Client: The target is the DUF4376 domain-containing protein from Chitiniphilus shinanonensis: MYRTTLSPDLIDRLDLDGAVTTIPRGHGLWGEYQAWLDEGNTPIPSPATGNPSPRQQLTTTIATTRYQRETAGTTIELAGATVPVLTEREAIAVLTSAIVAGESLGNWPTGWKFADNVFRPVTPDDLRAAALACHAHVQAAFAWEAGELARLAATPDESLDRFEIGNAQS

The starting minibinder is: DDDDDQDKKFKEFIEILILFFEIFKQYLEHDPEYGGDEEFIEKMLELFEEFIEKLKKVKNDDEFKEVYEEFQEKKEEIVELAQ

A model of the two together, with the target as the first chain:
Amino acid sequence: MYRTTLSPDLIDRLDLDGAVTTIPRGHGLWGEYQAWLDEGNTPIPSPATGNPSPRQQLTTTIATTRYQRETAGTTIELAGATVPVLTEREAIAVLTSAIVAGESLGNWPTGWKFADNVFRPVTPDDLRAAALACHAHVQAAFAWEAGELARLAATPDESLDRFEIGNAQS
Amino acid sequence: DDDDDQDKKFKEFIEILILFFEIFKQYLEHDPEYGGDEEFIEKMLELFEEFIEKLKKVKNDDEFKEVYEEFQEKKEEIVELAQ
Repeated sequence: MYRTTLSPDLIDRLDLDGAVTTIPRGHGLWGEYQAWLDEGNTPIPSPATGNPSPRQQLTTTIATTRYQRETAGTTIELAGATVPVLTEREAIAVLTSAIVAGESLGNWPTGWKFADNVFRPVTPDDLRAAALACHAHVQAAFAWEAGELARLAATPDESLDRFEIGNAQS
Repeated sequence: DDDDDQDKKFKEFIEILILFFEIFKQYLEHDPEYGGDEEFIEKMLELFEEFIEKLKKVKNDDEFKEVYEEFQEKKEEIVELAQ
């Protein structure tokens, strides 16, 4: 048995034990859903009640997508090359701690392992540049989320089933 | 000029650190599943807001070290209570 979600690109499969499996369009399991539809079946409509509301489900999906964007990594220029930088929350915390230790104790790392697992020489200014790049990247992800939430807030309830989360390029 | 450069470097460091703790605050404000239950999130938000405001007032490394050590102690207390 299947239930629609707030996104045309997601379907919930309702299992007999009460578990819910959310299946994205393009996933291998989507083929089973399509075959089920082709047999003349109709999914249960998303509940229009407050628990969980269609708006809440879209808000959650927007937040999940923002997290994927936030943690996708960014780049800096280092010694004339474009170098990948981790933007996962733990990596940012480690970078912040390294900068605090450098400023407070003079204990600057001279090498740094980047997102491609390559260890490279770095200066304090290189680590600061990485920090600023991470900040800009994370702010862009949150700005994207804010824009999507504003578009969602402007969407009437009867149009929510057609709301498409911006795949967000740039 | 050298003293002015040291003051500019310290101010830049503080500004970078404030930017990062604004991000960490955003993590808690906009992703309620990050970091734990509601009480933990509220305590961490209050701590981060307090820390950011103190950072805006520090003028030198000695003041920063005191503010940072206090922050680390309070953070460890909150994290330990959440376990």

Consultant: All structures and binding effects here are model predictions, so experiments might show something different.

Client: Is the p.Phe20Tyr + p.Tyr27Thr + p.His30Gly + p.Lys65Tyr mutant predicted to bind the target more strongly?

Consultant: No, it appears to bind far more weakly, with no reliable placement. Originally, binder Phe20 lies against target Ile92, Thr96 and Ala131, while binder Tyr27 and His30 meet target Phe142. Shrinking those two probably removes useful surface, but no single swap can be blamed.

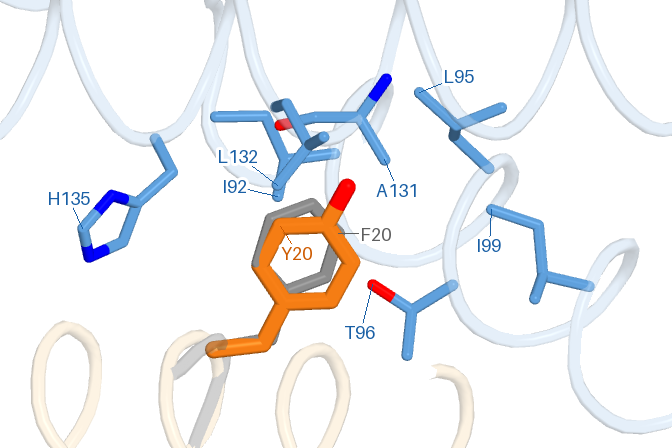
The p.Phe20Tyr swap, overlaid on the earlier pose near target Ile92, Thr96 and Ala131, with the old side chain gray, the new one orange and target residues blue. Dashes in these pictures mark polar contacts in a single prediction; the text follows the consensus of the predictions, so the two can differ.

Client: By your best estimate, does p.Phe20Leu strengthen, weaken or preserve binding?

Consultant: Strengthens it greatly, by this estimate, making this the current lead. Leucine keeps target Thr96 and Ala131 but gives up Ile92, and binder Phe24 gains target Ala93. A smaller hydrophobic side chain may let the first helix settle more snugly.

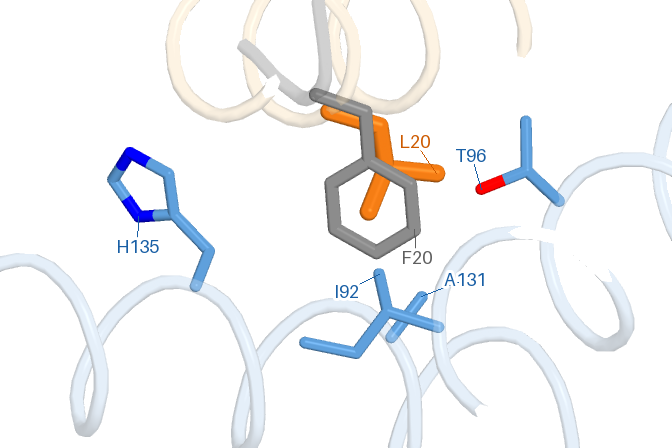
The p.Phe20Leu swap with target Ile92, Thr96 and Ala131.

Client: Any binding benefit from p.Phe21Ile + p.Phe64Tyr?

Consultant: None. It's a large predicted liability, leaving the pose uncertain. Binder Phe21 only grazes target Thr96 in the lead, while Phe64, on the third helix, rests against target Val100. A hydroxyl may suit that nonpolar spot poorly, or losing Phe21 may disturb the binder's fold.

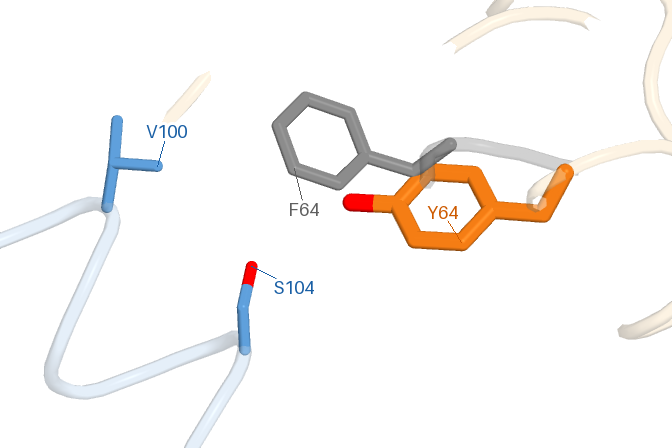
The p.Phe64Tyr swap, overlaid on the earlier pose beside target Val100 and Ser104.

Client: How does binding shift, if at all, with p.Gln26Met?

Consultant: It doesn't shift appreciably in the prediction, so Gln26 stays. Methionine keeps the contact with target Phe142 but loses the hydrogen bond to Gln139, and binder Phe24 slips off target Ala93. That hydrogen bond looks dispensable.

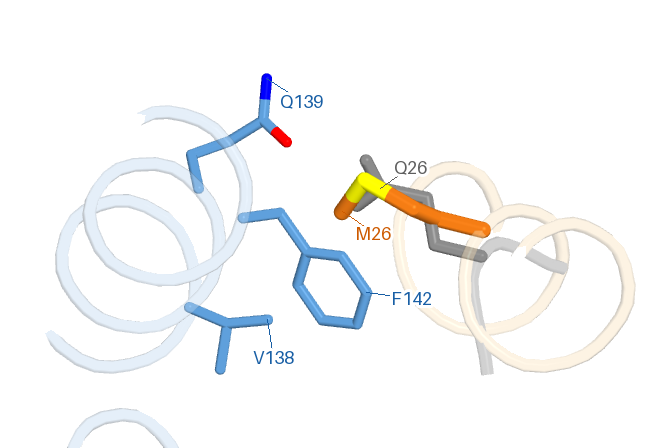
The p.Gln26Met swap with target Gln139 and Phe142.

Client: Is p.Tyr27Phe + p.Tyr34Gln predicted to bind more strongly?

Consultant: Yes, it appears to, and it becomes the current lead. Binder Tyr27 meets target Arg89 and Phe142; Phe27 leaves Phe142, adds Glu70, Ile92 and Val138, and makes a backbone hydrogen bond with Arg89. Binder Ile23 gains target Ile92, and in the binder's loop His30 hydrogen-bonds to target Arg89 and Pro32 reaches target Tyr67, though Asp31 loses its salt bridge. Dropping the hydroxyl plausibly lets the ring sit deeper. Binder position 34 makes no steady contact, but an indirect contribution remains possible.

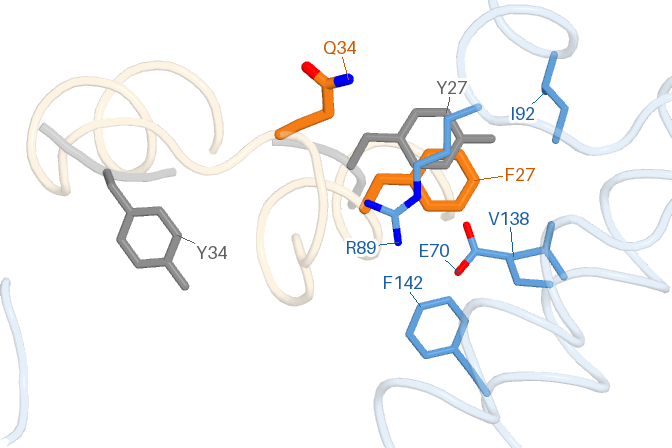
The p.Tyr27Phe + p.Tyr34Gln mutant with target Glu70, Arg89, Ile92 and Val138.

Client: What's your estimate for p.Phe27Leu + p.Glu33Asp?

Consultant: It weakens binding greatly, by this estimate. Binder Leu27 keeps target Glu70 and Arg89 but trades Ile92 and Val138 for Phe142, and binder Ile23 also loses that isoleucine. With binder position 33 making no steady contact, the likelier cause is that leucine cannot fill the ring's space.

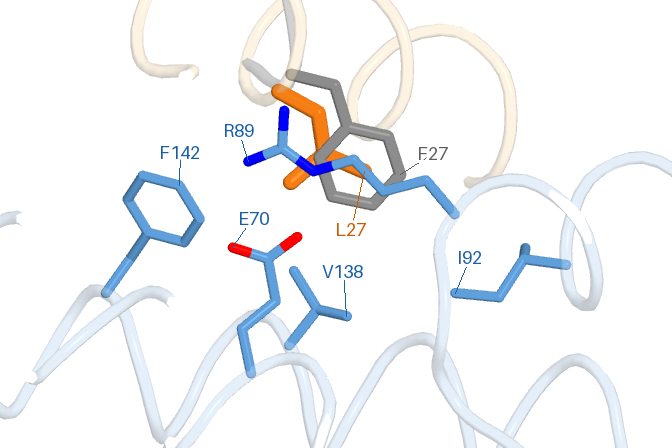
The p.Phe27Leu swap with target Ile92, Val138 and Phe142.

Client: Any benefit from p.Ile23Leu?

Consultant: No predicted benefit, no harm, so Ile23 stays. Both side chains touch target Ile92, His135 and Val138, suggesting that hydrophobic bulk matters more here than branching.

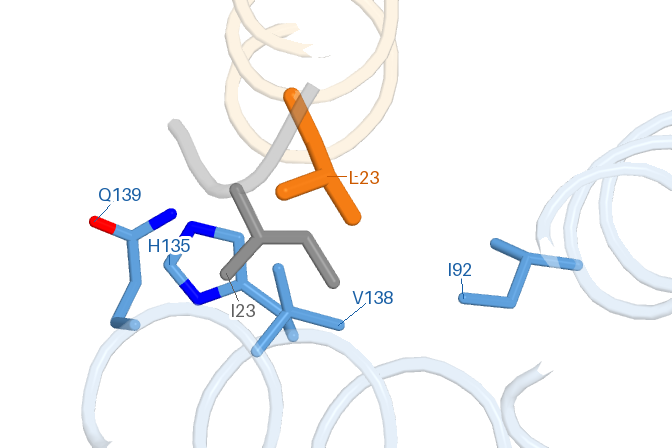
The p.Ile23Leu swap with target Ile92, His135 and Val138.

Client: How does binding shift with p.Phe13Tyr + p.Leu19Ala + p.Leu20Arg + p.Phe27Tyr?

Consultant: It shifts sharply downward in the prediction, and no dependable pose emerges. Binder Arg20 brings charge where leucine covers target Thr96 and Ala131, while Ala19 offers target His135 less surface. Both are plausible culprits, though the added hydroxyls could contribute.

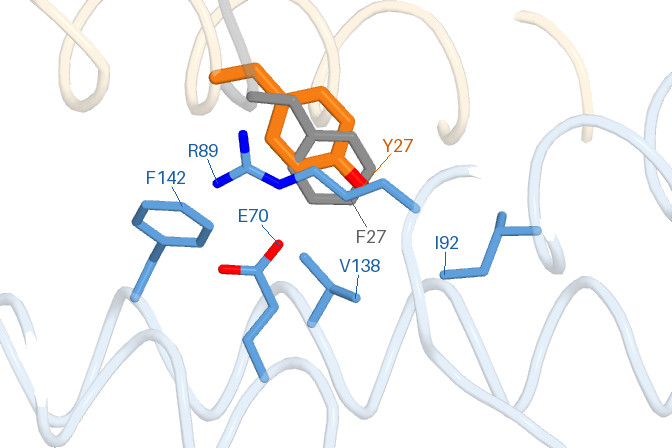
The p.Phe27Tyr swap with target Glu70, Arg89, Ile92 and Val138.

Client: Is p.Lys65Ala predicted to bind more strongly?

Consultant: No, it appears comparable, and the lead is unchanged. Binder Lys65 touches target Ser104 and hydrogen-bonds to its backbone. Alanine does neither, and binder Lys9 ends up near the similarly charged target Arg128. The Lys65 contact seems to add little.

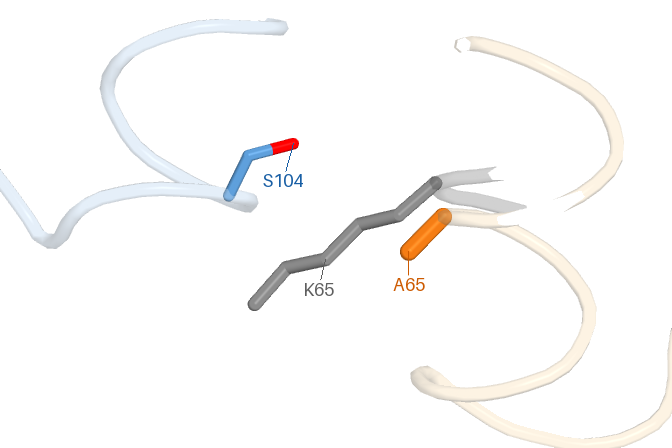
The p.Lys65Ala swap beside target Ser104.

Client: Does p.Phe13Trp + p.Gln26Ile + p.Pro32Gln + p.Glu33Ile strengthen, weaken or preserve binding?

Consultant: Weakens it greatly, by this estimate. Binder Phe13 covers target Ile99, Val100 and Glu103; tryptophan keeps Ile99 but turns toward Trp108, Pro124 and Arg128. Binder Gln32 loses target Tyr67, and binder Ile23 and Phe27 both lose target Ile92. The larger ring may displace the helix, though the loop swaps could also matter.

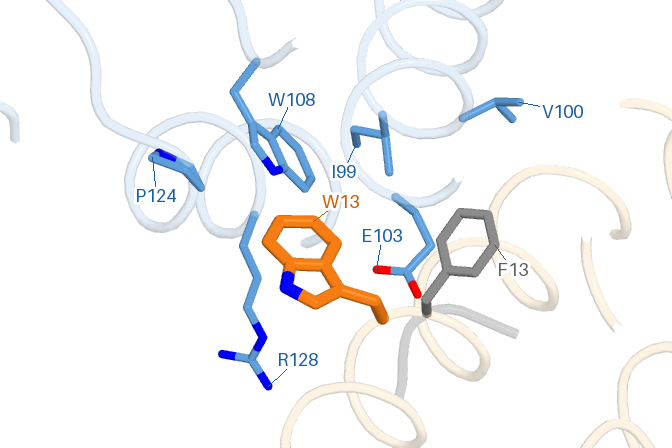
The p.Phe13Trp swap with target Ile99, Val100, Trp108 and Arg128.

Client: Any benefit from p.Gln26Val + p.Phe27Glu?

Consultant: None. It's a predicted liability. Binder Val26 still meets target Phe142, but Glu27 loses target Ile92 and Val138 and sits near the negative Glu70. Repulsion and lost hydrophobic contact probably outweigh its remaining hold on target Arg89.

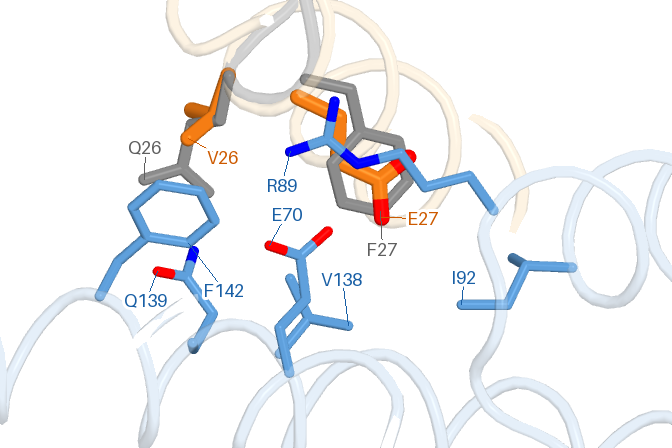
The p.Gln26Val + p.Phe27Glu mutant with target Glu70, Arg89 and Phe142.

Client: How does binding shift with p.Asp4Glu + p.Ile16Leu + p.Glu46Asp + p.Asp61Met?

Consultant: It shifts upward in the prediction, and all four swaps enter the current lead. Binder Leu16 keeps target Arg128 and Leu132 and adds Ile99. Binder Met61 settles against target Glu103 and Ser104, which aspartate only brushes, and removes a negative charge near that glutamate. Either could explain the gain; binder positions 4 and 46 make no steady contact.

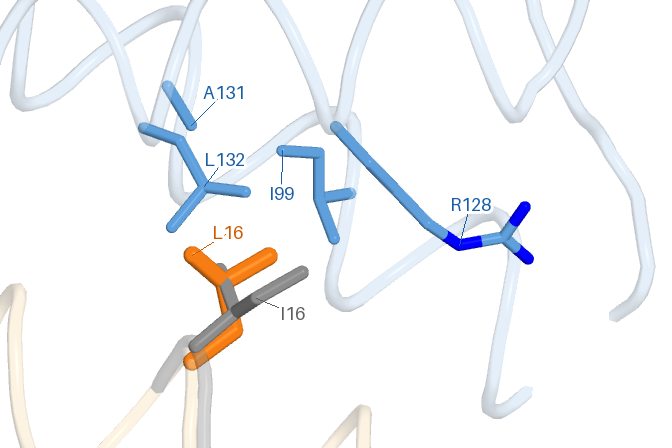
The p.Ile16Leu swap with target Ile99, Arg128 and Leu132.

Client: Is p.Leu19Tyr + p.Gln26Glu + p.Phe27Leu + p.Phe64Val predicted to bind more strongly?

Consultant: No, it appears far weaker, with no trustworthy pose. The binder loses the rings that meet target Ile92, Val138 and Val100, and puts a bulkier residue by target His135. Their separate effects are unresolved.

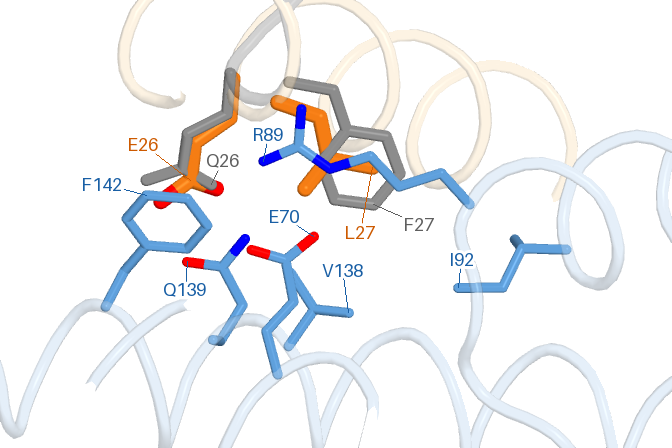
The p.Gln26Glu and p.Phe27Leu swaps, overlaid on the earlier pose near target Ile92, Val138 and Phe142.

Client: And your estimate for p.Phe13Trp + p.Phe21His + p.Phe27Leu + p.Asp31Asn?

Consultant: Binding weakens greatly, by this estimate, and the placement is unreliable. Binder Phe21 and Asp31 hardly reach the target in the lead, so suspicion falls on replacing the well-seated Phe13 and Phe27. Both of those swaps also occur in earlier poor mutants, though never alone.

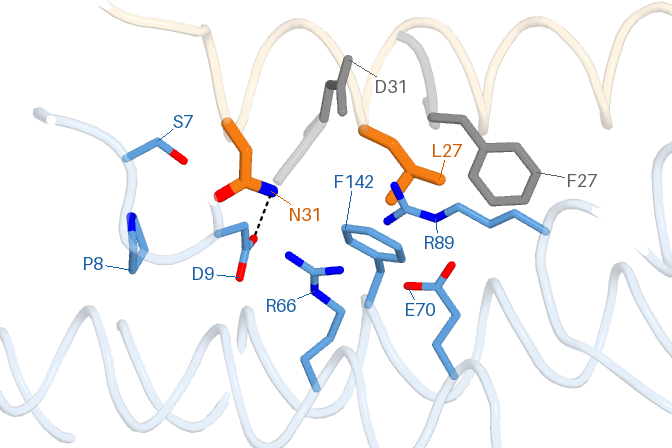
The p.Phe27Leu and p.Asp31Asn swaps with target Arg66, Glu70, Arg89 and Phe142.

Client: Any benefit from p.Leu16Ile + p.Leu17His + p.Leu19Phe + p.Lys65Glu?

Consultant: None. It's a large predicted liability, with no convincing pose. Earlier leads tolerate binder Ile16, and Lys65 seems expendable. That points toward polar histidine facing target Val100 or a ring crowding target His135, though the new negative charge could also hurt.

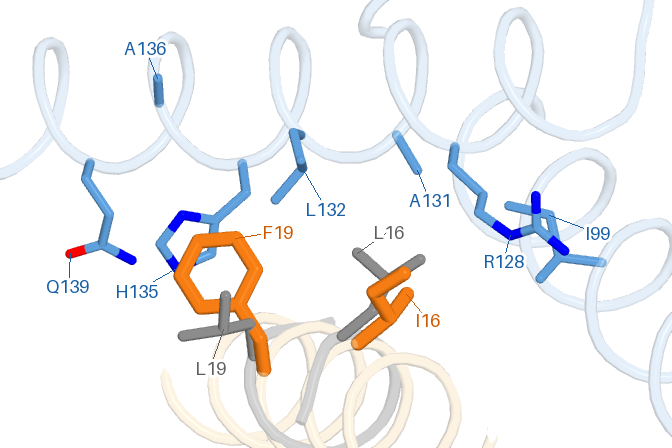
The p.Leu16Ile and p.Leu19Phe swaps, overlaid on the earlier pose near target Ile99, Leu132 and His135.

Client: How does binding shift with p.His30Asp?

Consultant: It doesn't noticeably shift in the prediction, so His30 stays. Binder His30 touches target Phe142 and makes a backbone hydrogen bond with Arg89. Aspartate instead forms salt bridges with target Arg66 and Arg89, but lies near Glu70, and binder Pro32 loses target Tyr67. Gains and losses seem to cancel.

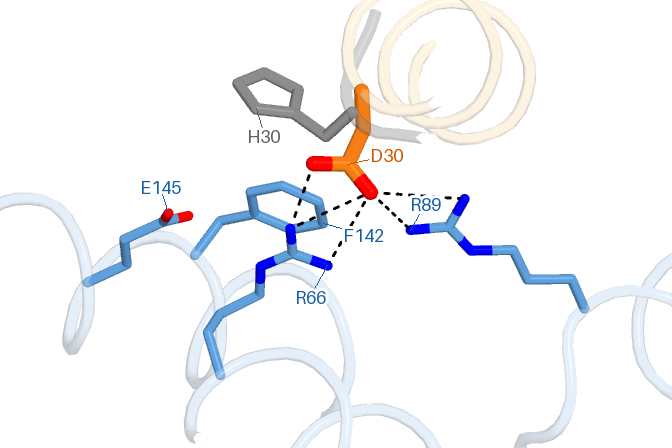
The p.His30Asp swap with target Arg66, Arg89 and Phe142.

Client: Is p.Ile23Val + p.Phe24Trp + p.Gln26Glu + p.Tyr68Glu predicted to bind more strongly?

Consultant: No, it appears far weaker. Binder Val23 no longer reaches target Ile92, Trp24 trades target Ile92 and Thr96 for Arg89, and Glu68 abandons target Val100. Binder Asp31 regains its salt bridge with target Arg89, which apparently cannot offset the thinner hydrophobic coverage.

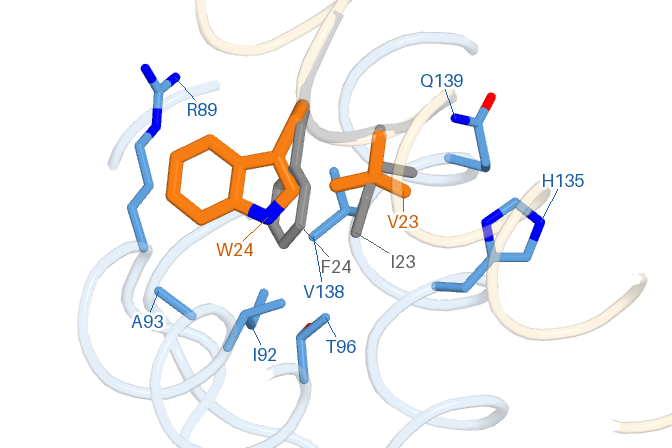
The p.Ile23Val and p.Phe24Trp swaps near target Arg89, Ile92 and Thr96, with the old binder overlaid on the new pose.

Client: Does p.Phe13Leu + p.Leu17Phe + p.Leu19Pro + p.Glu33Leu strengthen, weaken or preserve binding?

Consultant: Weakens it greatly, by this estimate, and the pose moves. Binder Leu13 keeps only target Glu103, while Phe17 spreads from target Val100 onto Ile99 and Glu103. Binder Leu16, Leu20 and Ile23 lose target Ile99, Thr96 and Ile92, respectively. Proline may bend the binder's first helix, although its effect isn't isolated.

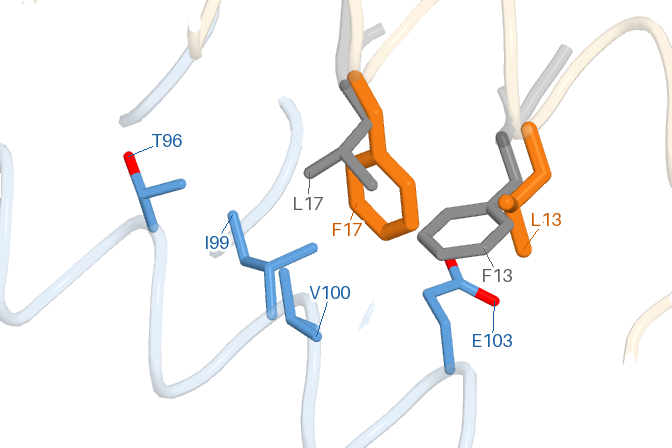
The p.Phe13Leu and p.Leu17Phe swaps with target Ile99, Val100 and Glu103.

Client: Which design comes out best?

Consultant: The current lead, carrying p.Asp4Glu + p.Ile16Leu + p.Phe20Leu + p.Tyr27Phe + p.Tyr34Gln + p.Glu46Asp + p.Asp61Met. It has a confidently modelled interface and far better predicted binding than the start: DDDEDQDKKFKEFIELLILLFEIFKQFLEHDPEQGGDEEFIEKMLDLFEEFIEKLKKVKNMDEFKEVYEEFQEKKEEIVELAQ

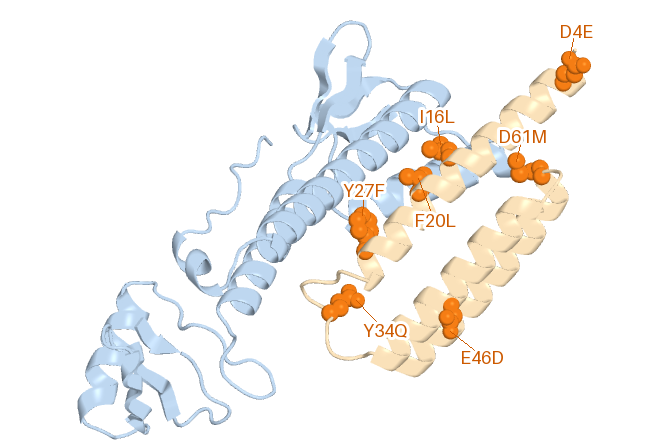
The final complex, with the target pale blue, the binder pale orange and side chains that differ from the start as orange spheres.

Client: So what does this target want from a binder?

Consultant: The predictions favor a closely fitted hydrophobic face on the binder's first helix. The clearest preference is leucine over phenylalanine at binder position 20, against target Thr96 and Ala131. Phenylalanine is favored at 27, reaching target Ile92 and Val138, with isoleucine or leucine beside it at 23.

The best design also has Phe13 and Leu16 at target Ile99, Leu19 at target His135, and Phe24 at target Ala93. Binder Leu17, Phe64 and Tyr68 surround target Val100, and Met61 meets target Glu103. Support for these comes from contacts and combined swaps, so it is less direct.

Binder positions 26, 30 and 65 tolerate change, and their polar contacts bring no clear predicted advantage. The predictions discourage charge at 20, 27 or 68, leucine at 27, tryptophan at 13 or 24, and proline within the first helix, though each appears only alongside other swaps.